Client: The target is a DUF3221 domain-containing protein from Bacillales: MKKLLTLFVAWSFLIAGCGQEQANDLEDQDSTSKQQEGIIVDIRETQDGRSQILVVPNISEEDISNKKEDELLNLAQEKEGAYYGFETSKYKELEVGAHVIVYWDGAQLDSDPPQRGIEKIDVVPK

The starting nanobody, numbered sequentially along its chain, is: EVQLVESGGGLVQPGRSLTLSCAASGFTSSIDLMGWYRQAPGKQRELVALITGGSTYYADSVKGRFTISRDNAKNSIYLQMNSLRPEDTALYYCAKIDGFFFSTSPEDYDYWGQGTQVTVSS

Predicted complex (target, then binder):
């Protein structure tokens, strides 16, 4: 029940057959269905005008200081971090060490860390 | 210039299998995101499956029945469709984003094929 309702059935009903025909139009439009709060530990920008950030939850800015790329990847795997891709022009001022909340639609590649798109990114003020 | 050419569509009975192929020409990379969308008559185009670097994504409606794979030497991806149902009837499109970039939004895809028709009917 819960696992199959995560993506498109977030309201509390069982197959009660209530007149929720209009709910079909809402299941994939909820832009707040998934979020992750964390610290940006890596930023990559491609020549095609696209960016990718690695966000790791439950760490501080000090936890990433003086770490090499493989150590940051390991930290992300241990803490359940994820990669997030977006068009560079949408978010030009992101920096390593920034505290963010990323909103995404629940779809992800099955890599470790997983790879996700975004719906939006909020930068949390220091 | 990248071109995507789909093949392998056809008419099959429910419960049967079909393999779609998409050959990419032009400049491509093994980390490019490629995948399959489908569009049934009167419906919006929907994501079916994606692959990059061996990592995959499947829509819930096809998970466990469809398998996406990639042959880098042939610059091709495949969609093995098992246990086909009438609701799988659609025009299947191959799509590609340059580089390591994951998206489920059709407007983010740089290249599209012309589509190959799959019809599942008794």
């Amino acid at each position: 029940m819960k696992k199959l309702l995560t993506l498109f059935v977030a309201w509390s009903f069982l197959i009660a057959g209530c007149g929720q025909e209009q709910a079909n139009d809402l299941e994939d439009q909820d832009s707040t269905s998934k979020q992750q709060e964390g610290i940006i530990v890596d930023i990559r920008e491609t020549q095609d005008g696209r960016s990718q950030i690695l966000v790791v939850p439950n760490i501080s800015e000090e936890d990433i200081s003086n770490k090499k790329e493989d150590e940051l990847l390991n930290l992300a795997q241990e803490k359940e971090g994820a990669y997030y891709g977006f068009e560079t022009s949408k978010y030009k001022e992101l920096e390593v060490g920034a505290h963010v909340i990323v909103y995404w639609d629940g779809a992800q590649l099955d890599s470790d860390p997983p790879q996700r798109g975004i719906e939006k990114i909020d930068v949390v003020p220091k | 210039e990248v071109q995507l050419v789909e093949s392998g569509g056809g008419l099959v009975q429910p419960g049967r299998s079909l393999t779609l192929s998409c050959a990419a020409s032009g400049f491509t990379s093994s980390i490019d995101l490629m995948g399959w969308y489908r569009q049934a008559p009167g419906k919006q185009r929907e994501l079916v499956a994606l692959i990059t670097g061996g990592s995959t994504y499947y829509a819930d409606s096809v998970k466990g029945r469809f398998t996406i794979s990639r042959d880098n030497a042939k610059n091709s991806i495949y969609l093995q469709m098992n246990s086909l149902r009438p609701e799988d009837t659609a025009l299947y499109y191959c799509a590609k984003i340059d580089g390591f970039f994951f998206s489920t939004s059709p407007e983010d895809y740089d290249y599209w094929g012309q589509g190959t028709q799959v019809t599942v009917s008794s």

Consultant: Every structure and binding effect here is computed, and none is measured.

Client: The first mutant carries Y57A and F101Q. Binder Tyr57 rests on target Ala107 and Gln108, and Phe101 on target Arg50, Gly85 and Phe86. How does predicted affinity change?

Consultant: Predicted affinity falls sharply, and no reliable complex emerges. Removing both aromatic rings probably costs substantial packing, though their shares cannot be separated.

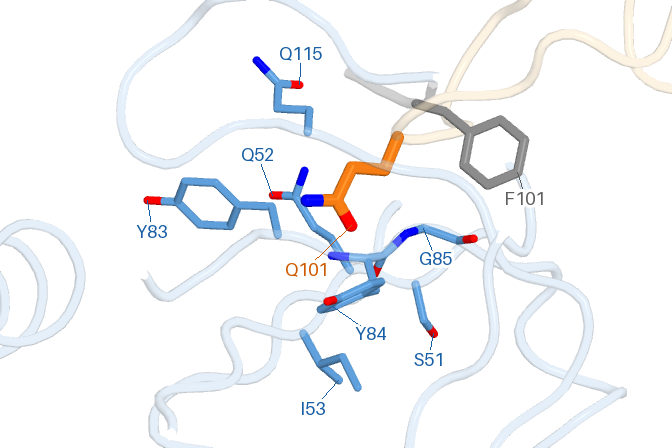
F101Q overlaid on the earlier pose near target Gln52, Tyr84 and Gly85, with the old side chain gray, the new orange and target residues blue. The close-ups each come from a single predicted structure, whose polar contacts are dashed; the discussion ignores those that don't recur across predictions.

Client: Next come S55N and F101W, replacing that same phenylalanine and a serine that touches target Leu109. Is this an improvement or a regression?

Consultant: A large predicted regression, with no dependable placement. Tryptophan may be too bulky, but Asn55 could also be responsible.

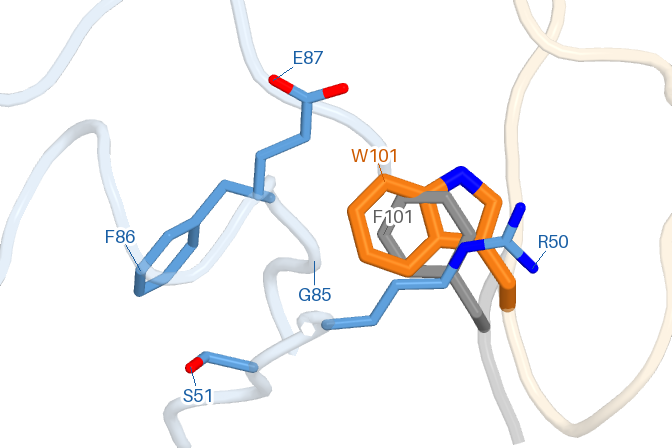
F101W beside target Arg50, Gly85 and Phe86.

Client: Binder Thr56 hydrogen-bonds to target Asp110 through backbone and side chain, while Phe100 lies against target Gln52 and Gln115. Does T56N with F100H improve or worsen binding?

Consultant: It greatly worsens predicted binding. The arrangement is too uncertain for contacts to explain why. The starting design remains the reference, our best so far.

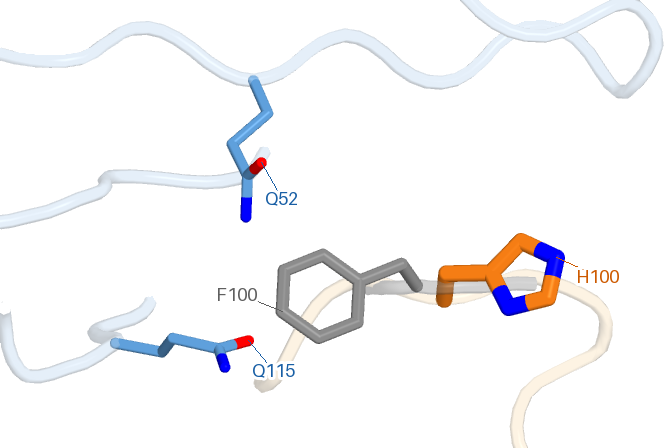
F100H beside target Gln52 and Gln115.

Client: Describe the effect of F100K with S105K. Unlike Phe100, binder Ser105 has no consistent target contact.

Consultant: Predicted affinity rises, and this mutant becomes the reference. The binder shifts, with Lys100 grazing target Thr46, Gln52 and Gln115, and Lys105 grazing target Ile118. Such light contacts explain little, though added positive charge may suit this acidic target.

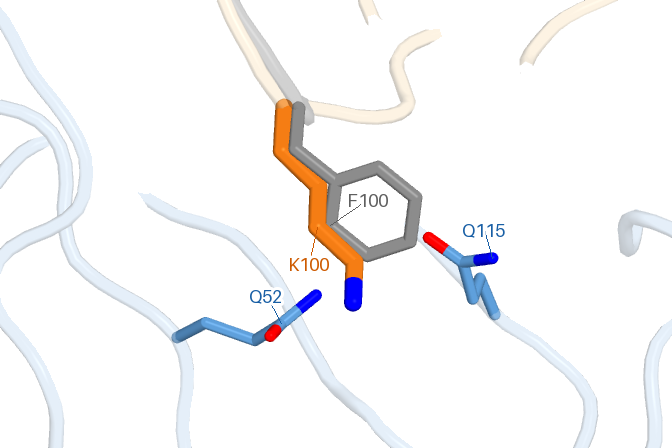
F100K near target Gln52 and Gln115, with the old binder overlaid on the new pose.

Client: The binder's own Asp110 forms a salt bridge with target Arg50. Is D110M an improvement or a regression?

Consultant: A regression in predicted binding. Met110 finds no lasting partner, and binder Asp108 also loses its backbone hydrogen bond to Arg50. The charge pair probably helps position the arginine for both interactions.

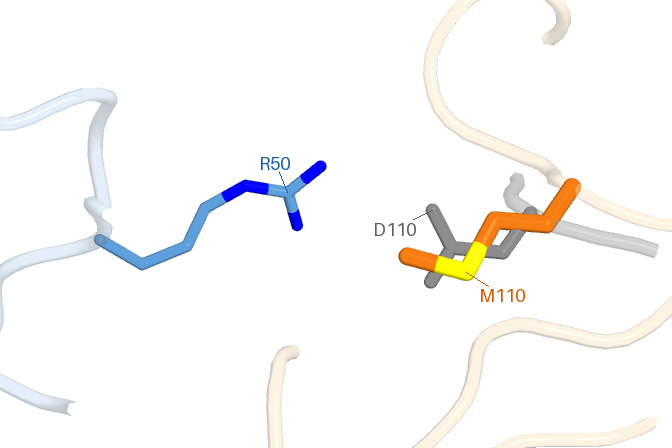
Binder swap D110M near target Arg50.

Client: Binder Ala59 makes no regular contact with the target. Can you tell me whether A59K improves or worsens binding?

Consultant: Neither; it looks neutral in the predictions. The binder repositions and Lys59 meets target Asp30, but an extra contact need not bring a net benefit. The reference keeps Ala59.

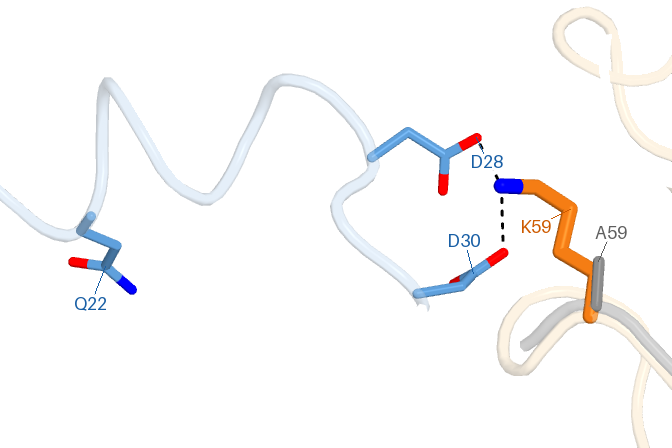
A59K near target Gln22, Asp28 and Asp30.

Client: Binder Phe102 nestles among target Ala107, Gln108, Leu109, Gln115 and Arg116, while binder Glu107 has no stable partner. What happens with F102Y and E107L?

Consultant: Predicted affinity drops steeply, leaving no trustworthy binding geometry. Tyrosine's hydroxyl may not fit that snug site, although the leucine swap clouds the interpretation.

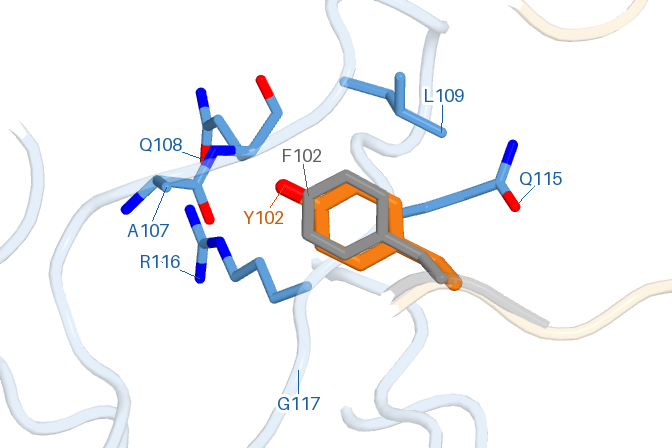
F102Y among target Ala107, Leu109, Gln115 and Arg116.

Client: T56K and Y57L replace the threonine bonded to target Asp110 and the tyrosine over target Ala107 and Gln108. Improvement or regression?

Consultant: A severe predicted regression, without a convincing complex. Lysine could in principle keep the backbone bonds, so I suspect the missing ring, but neither swap appears alone.

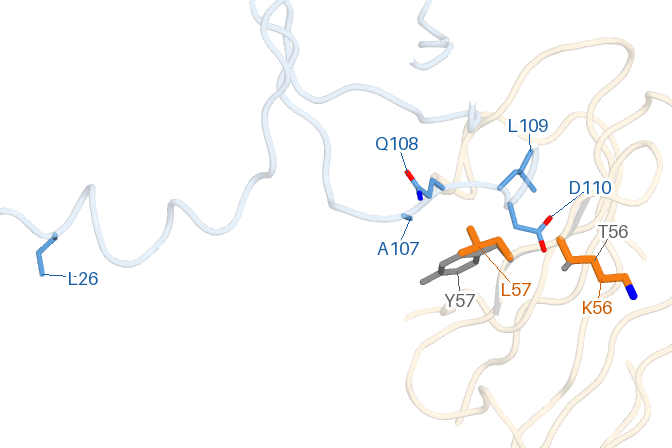
Y57L and T56K near target Ala107, Gln108, Leu109 and Asp110.

Client: K100F and K105G remove the lysines that brush the target around Gln52 and Ile118, respectively. Does that help or hurt binding?

Consultant: It hurts predicted binding badly, and the binder has no clear placement. This mutant differs from the start only by glycine instead of serine at 105, so extra flexibility in the CDR3 loop is a plausible cause.

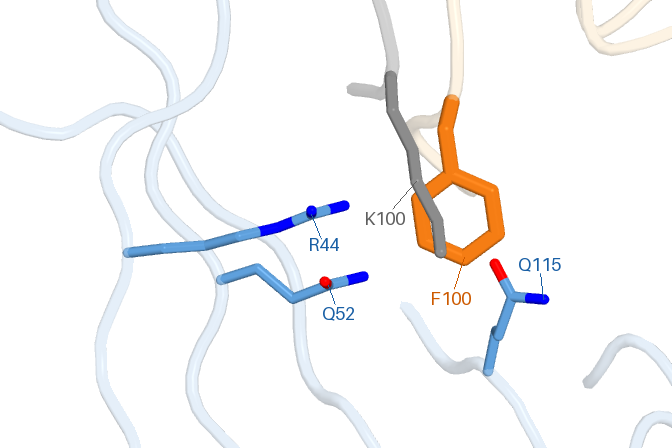
K100F near target Arg44, Gln52 and Gln115.

Client: Describe the change from F102V alone, replacing the ring that sits by target Leu109 and Gln115.

Consultant: Predicted affinity falls a long way, with no credible bound arrangement. Short, branched valine probably cannot reach across the surface that phenylalanine covers.

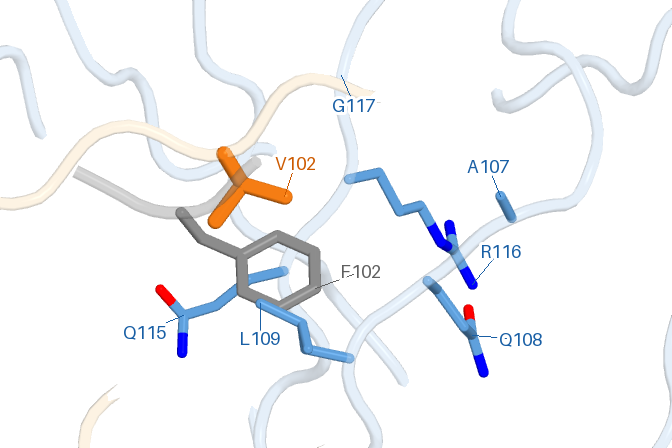
F102V among target Ala107, Leu109, Gln115 and Arg116.

Client: Is F102M, replacing the same ring, an improvement or a regression over the reference?

Consultant: A predicted improvement, and it becomes the reference. Met102 touches the same target residues as phenylalanine, while the binder shifts. Binder Leu33 and Tyr57 now meet target Leu109, and binder Ser55 moves from Leu109 to target Ser111. Flexible methionine may fill the site while letting neighboring loops settle.

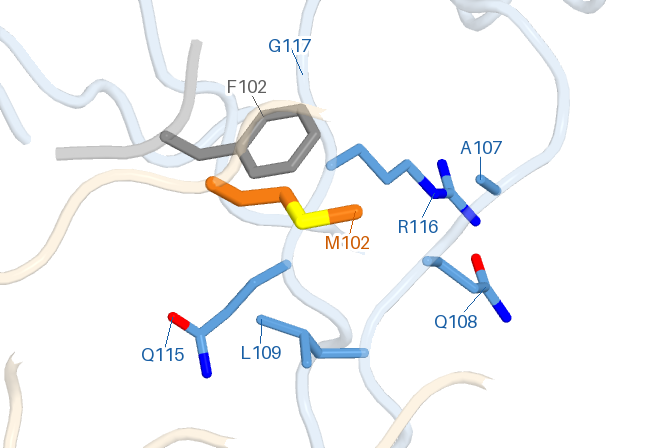
F102M among target Ala107, Leu109, Gln115 and Arg116.

Client: With Met102 occupying that site, does M102L improve or worsen binding?

Consultant: It worsens predicted binding dramatically, and no well-defined complex remains. Leucine is similarly hydrophobic, so shape is the likely issue: its forked end may fit poorly where a slender chain or flat ring is accepted. Met102 stays.

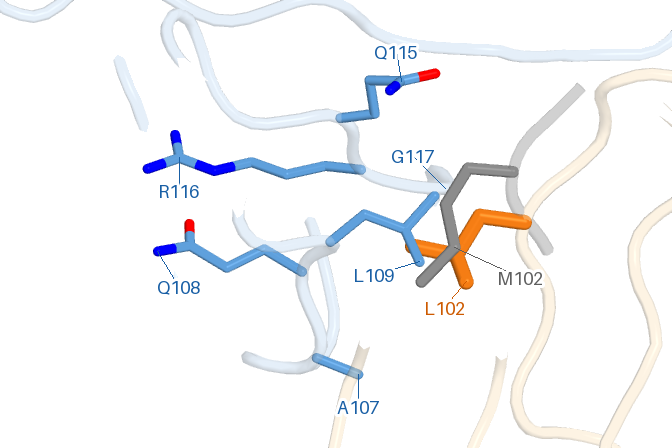
M102L among target Ala107, Leu109, Gln115 and Arg116.

Client: Binder Thr104 hydrogen-bonds to target Asp105, and binder Asp110 still pairs with target Arg50. What do T104A and D110Y do together?

Consultant: Predicted affinity plunges, and the binder's position is unresolved. Alanine lacks the hydroxyl and tyrosine the charge, so both polar links are presumably lost.

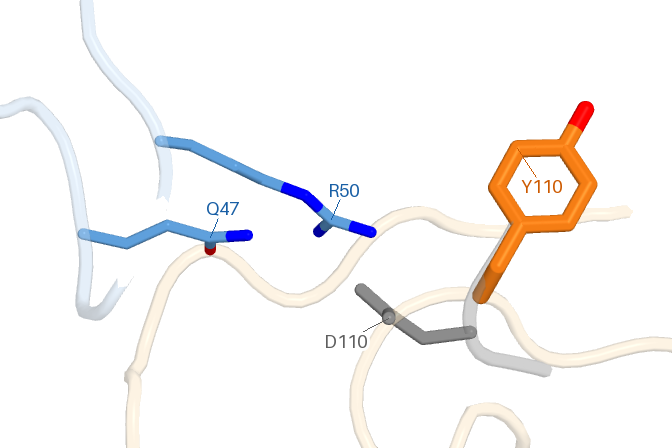
Binder swap D110Y overlaid on the earlier pose near target Gln47 and Arg50.

Client: In CDR2, Thr52 leans on target Leu109 and Thr56 bonds to target Asp110. Is T52S with T56R an improvement or a regression?

Consultant: An improvement in predicted binding, so both swaps join the reference. Ser52 only skims Leu109, and binder Tyr57 loses touch with that leucine. Arg56 keeps the backbone bonds to Asp110 but lacks threonine's side-chain bond. These contacts do not explain the gain; attraction between arginine and the acidic surface is one possibility, but neither swap can take sole credit.

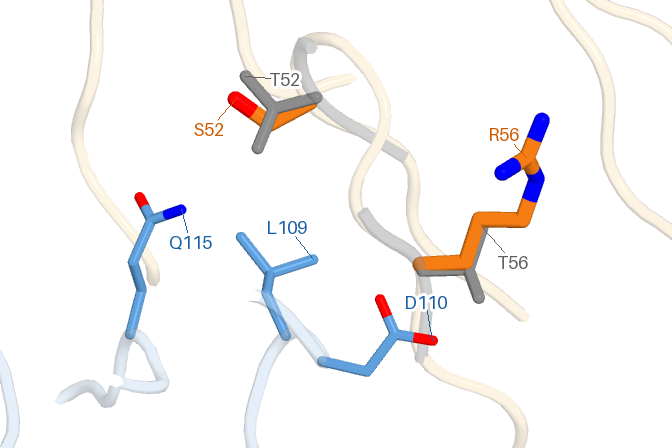
T56R and T52S near target Leu109, Asp110 and Gln115.

Client: In this reference, binder Lys105 hydrogen-bonds to the backbone of target Ile118, and Thr104 to target Asp105. Does T104Y with K105Y improve or worsen binding?

Consultant: It worsens predicted binding severely, with no reliable fit to inspect. Two bulky rings probably crowd this polar patch and disrupt its hydrogen bonds.

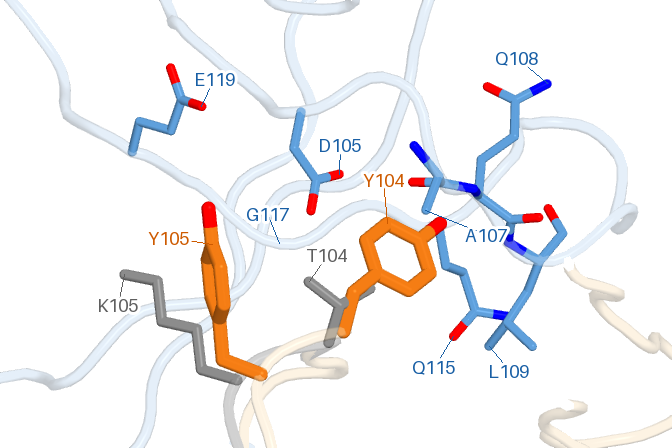
K105Y and T104Y overlaid on the earlier pose near target Asp105, Gly117 and Glu119.

Client: Which design is best overall?

Consultant: The one carrying T52S, T56R, F100K, F102M and S105K. Its interface is modelled with confidence, and it is predicted to bind far better than the start: EVQLVESGGGLVQPGRSLTLSCAASGFTSSIDLMGWYRQAPGKQRELVALISGGSRYYADSVKGRFTISRDNAKNSIYLQMNSLRPEDTALYYCAKIDGKFMSTKPEDYDYWGQGTQVTVSS

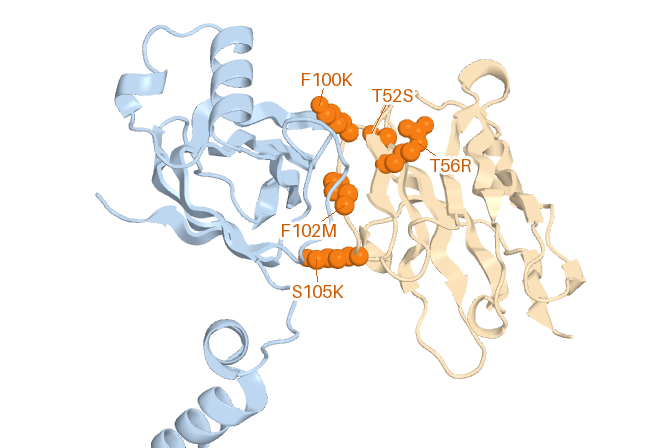
The whole final complex, with the target pale blue, the binder pale orange and side chains that differ from the start as orange spheres.

Client: So what does this target want from a binder?

Consultant: The predictions favor closely fitted packing surrounded by polar links. At binder position 102, against target Ala107 to Leu109, Gln115 and Arg116, methionine does best and phenylalanine is tolerated. They also favor keeping aromatic Tyr57 over target Ala107 and Gln108, and Phe101 against target Arg50, Gly85 and Phe86, although that evidence comes from paired swaps.

The favored polar links join acidic binder Asp110 to target Arg50, the hydroxyl of binder Thr104 to target Asp105, and the backbone of binder residue 56 to target Asp110. Lysines at 100 and 105 are favored as a pair, as is Arg56 with Ser52. Positive charge is not always rewarded, since Lys59 makes no clear difference.

The predictions argue most directly against branched valine or leucine at 102 and against losing the salt bridge to Arg50. With less certainty about individual swaps, they also discourage glycine at 105 and bulky rings at 104 and 105.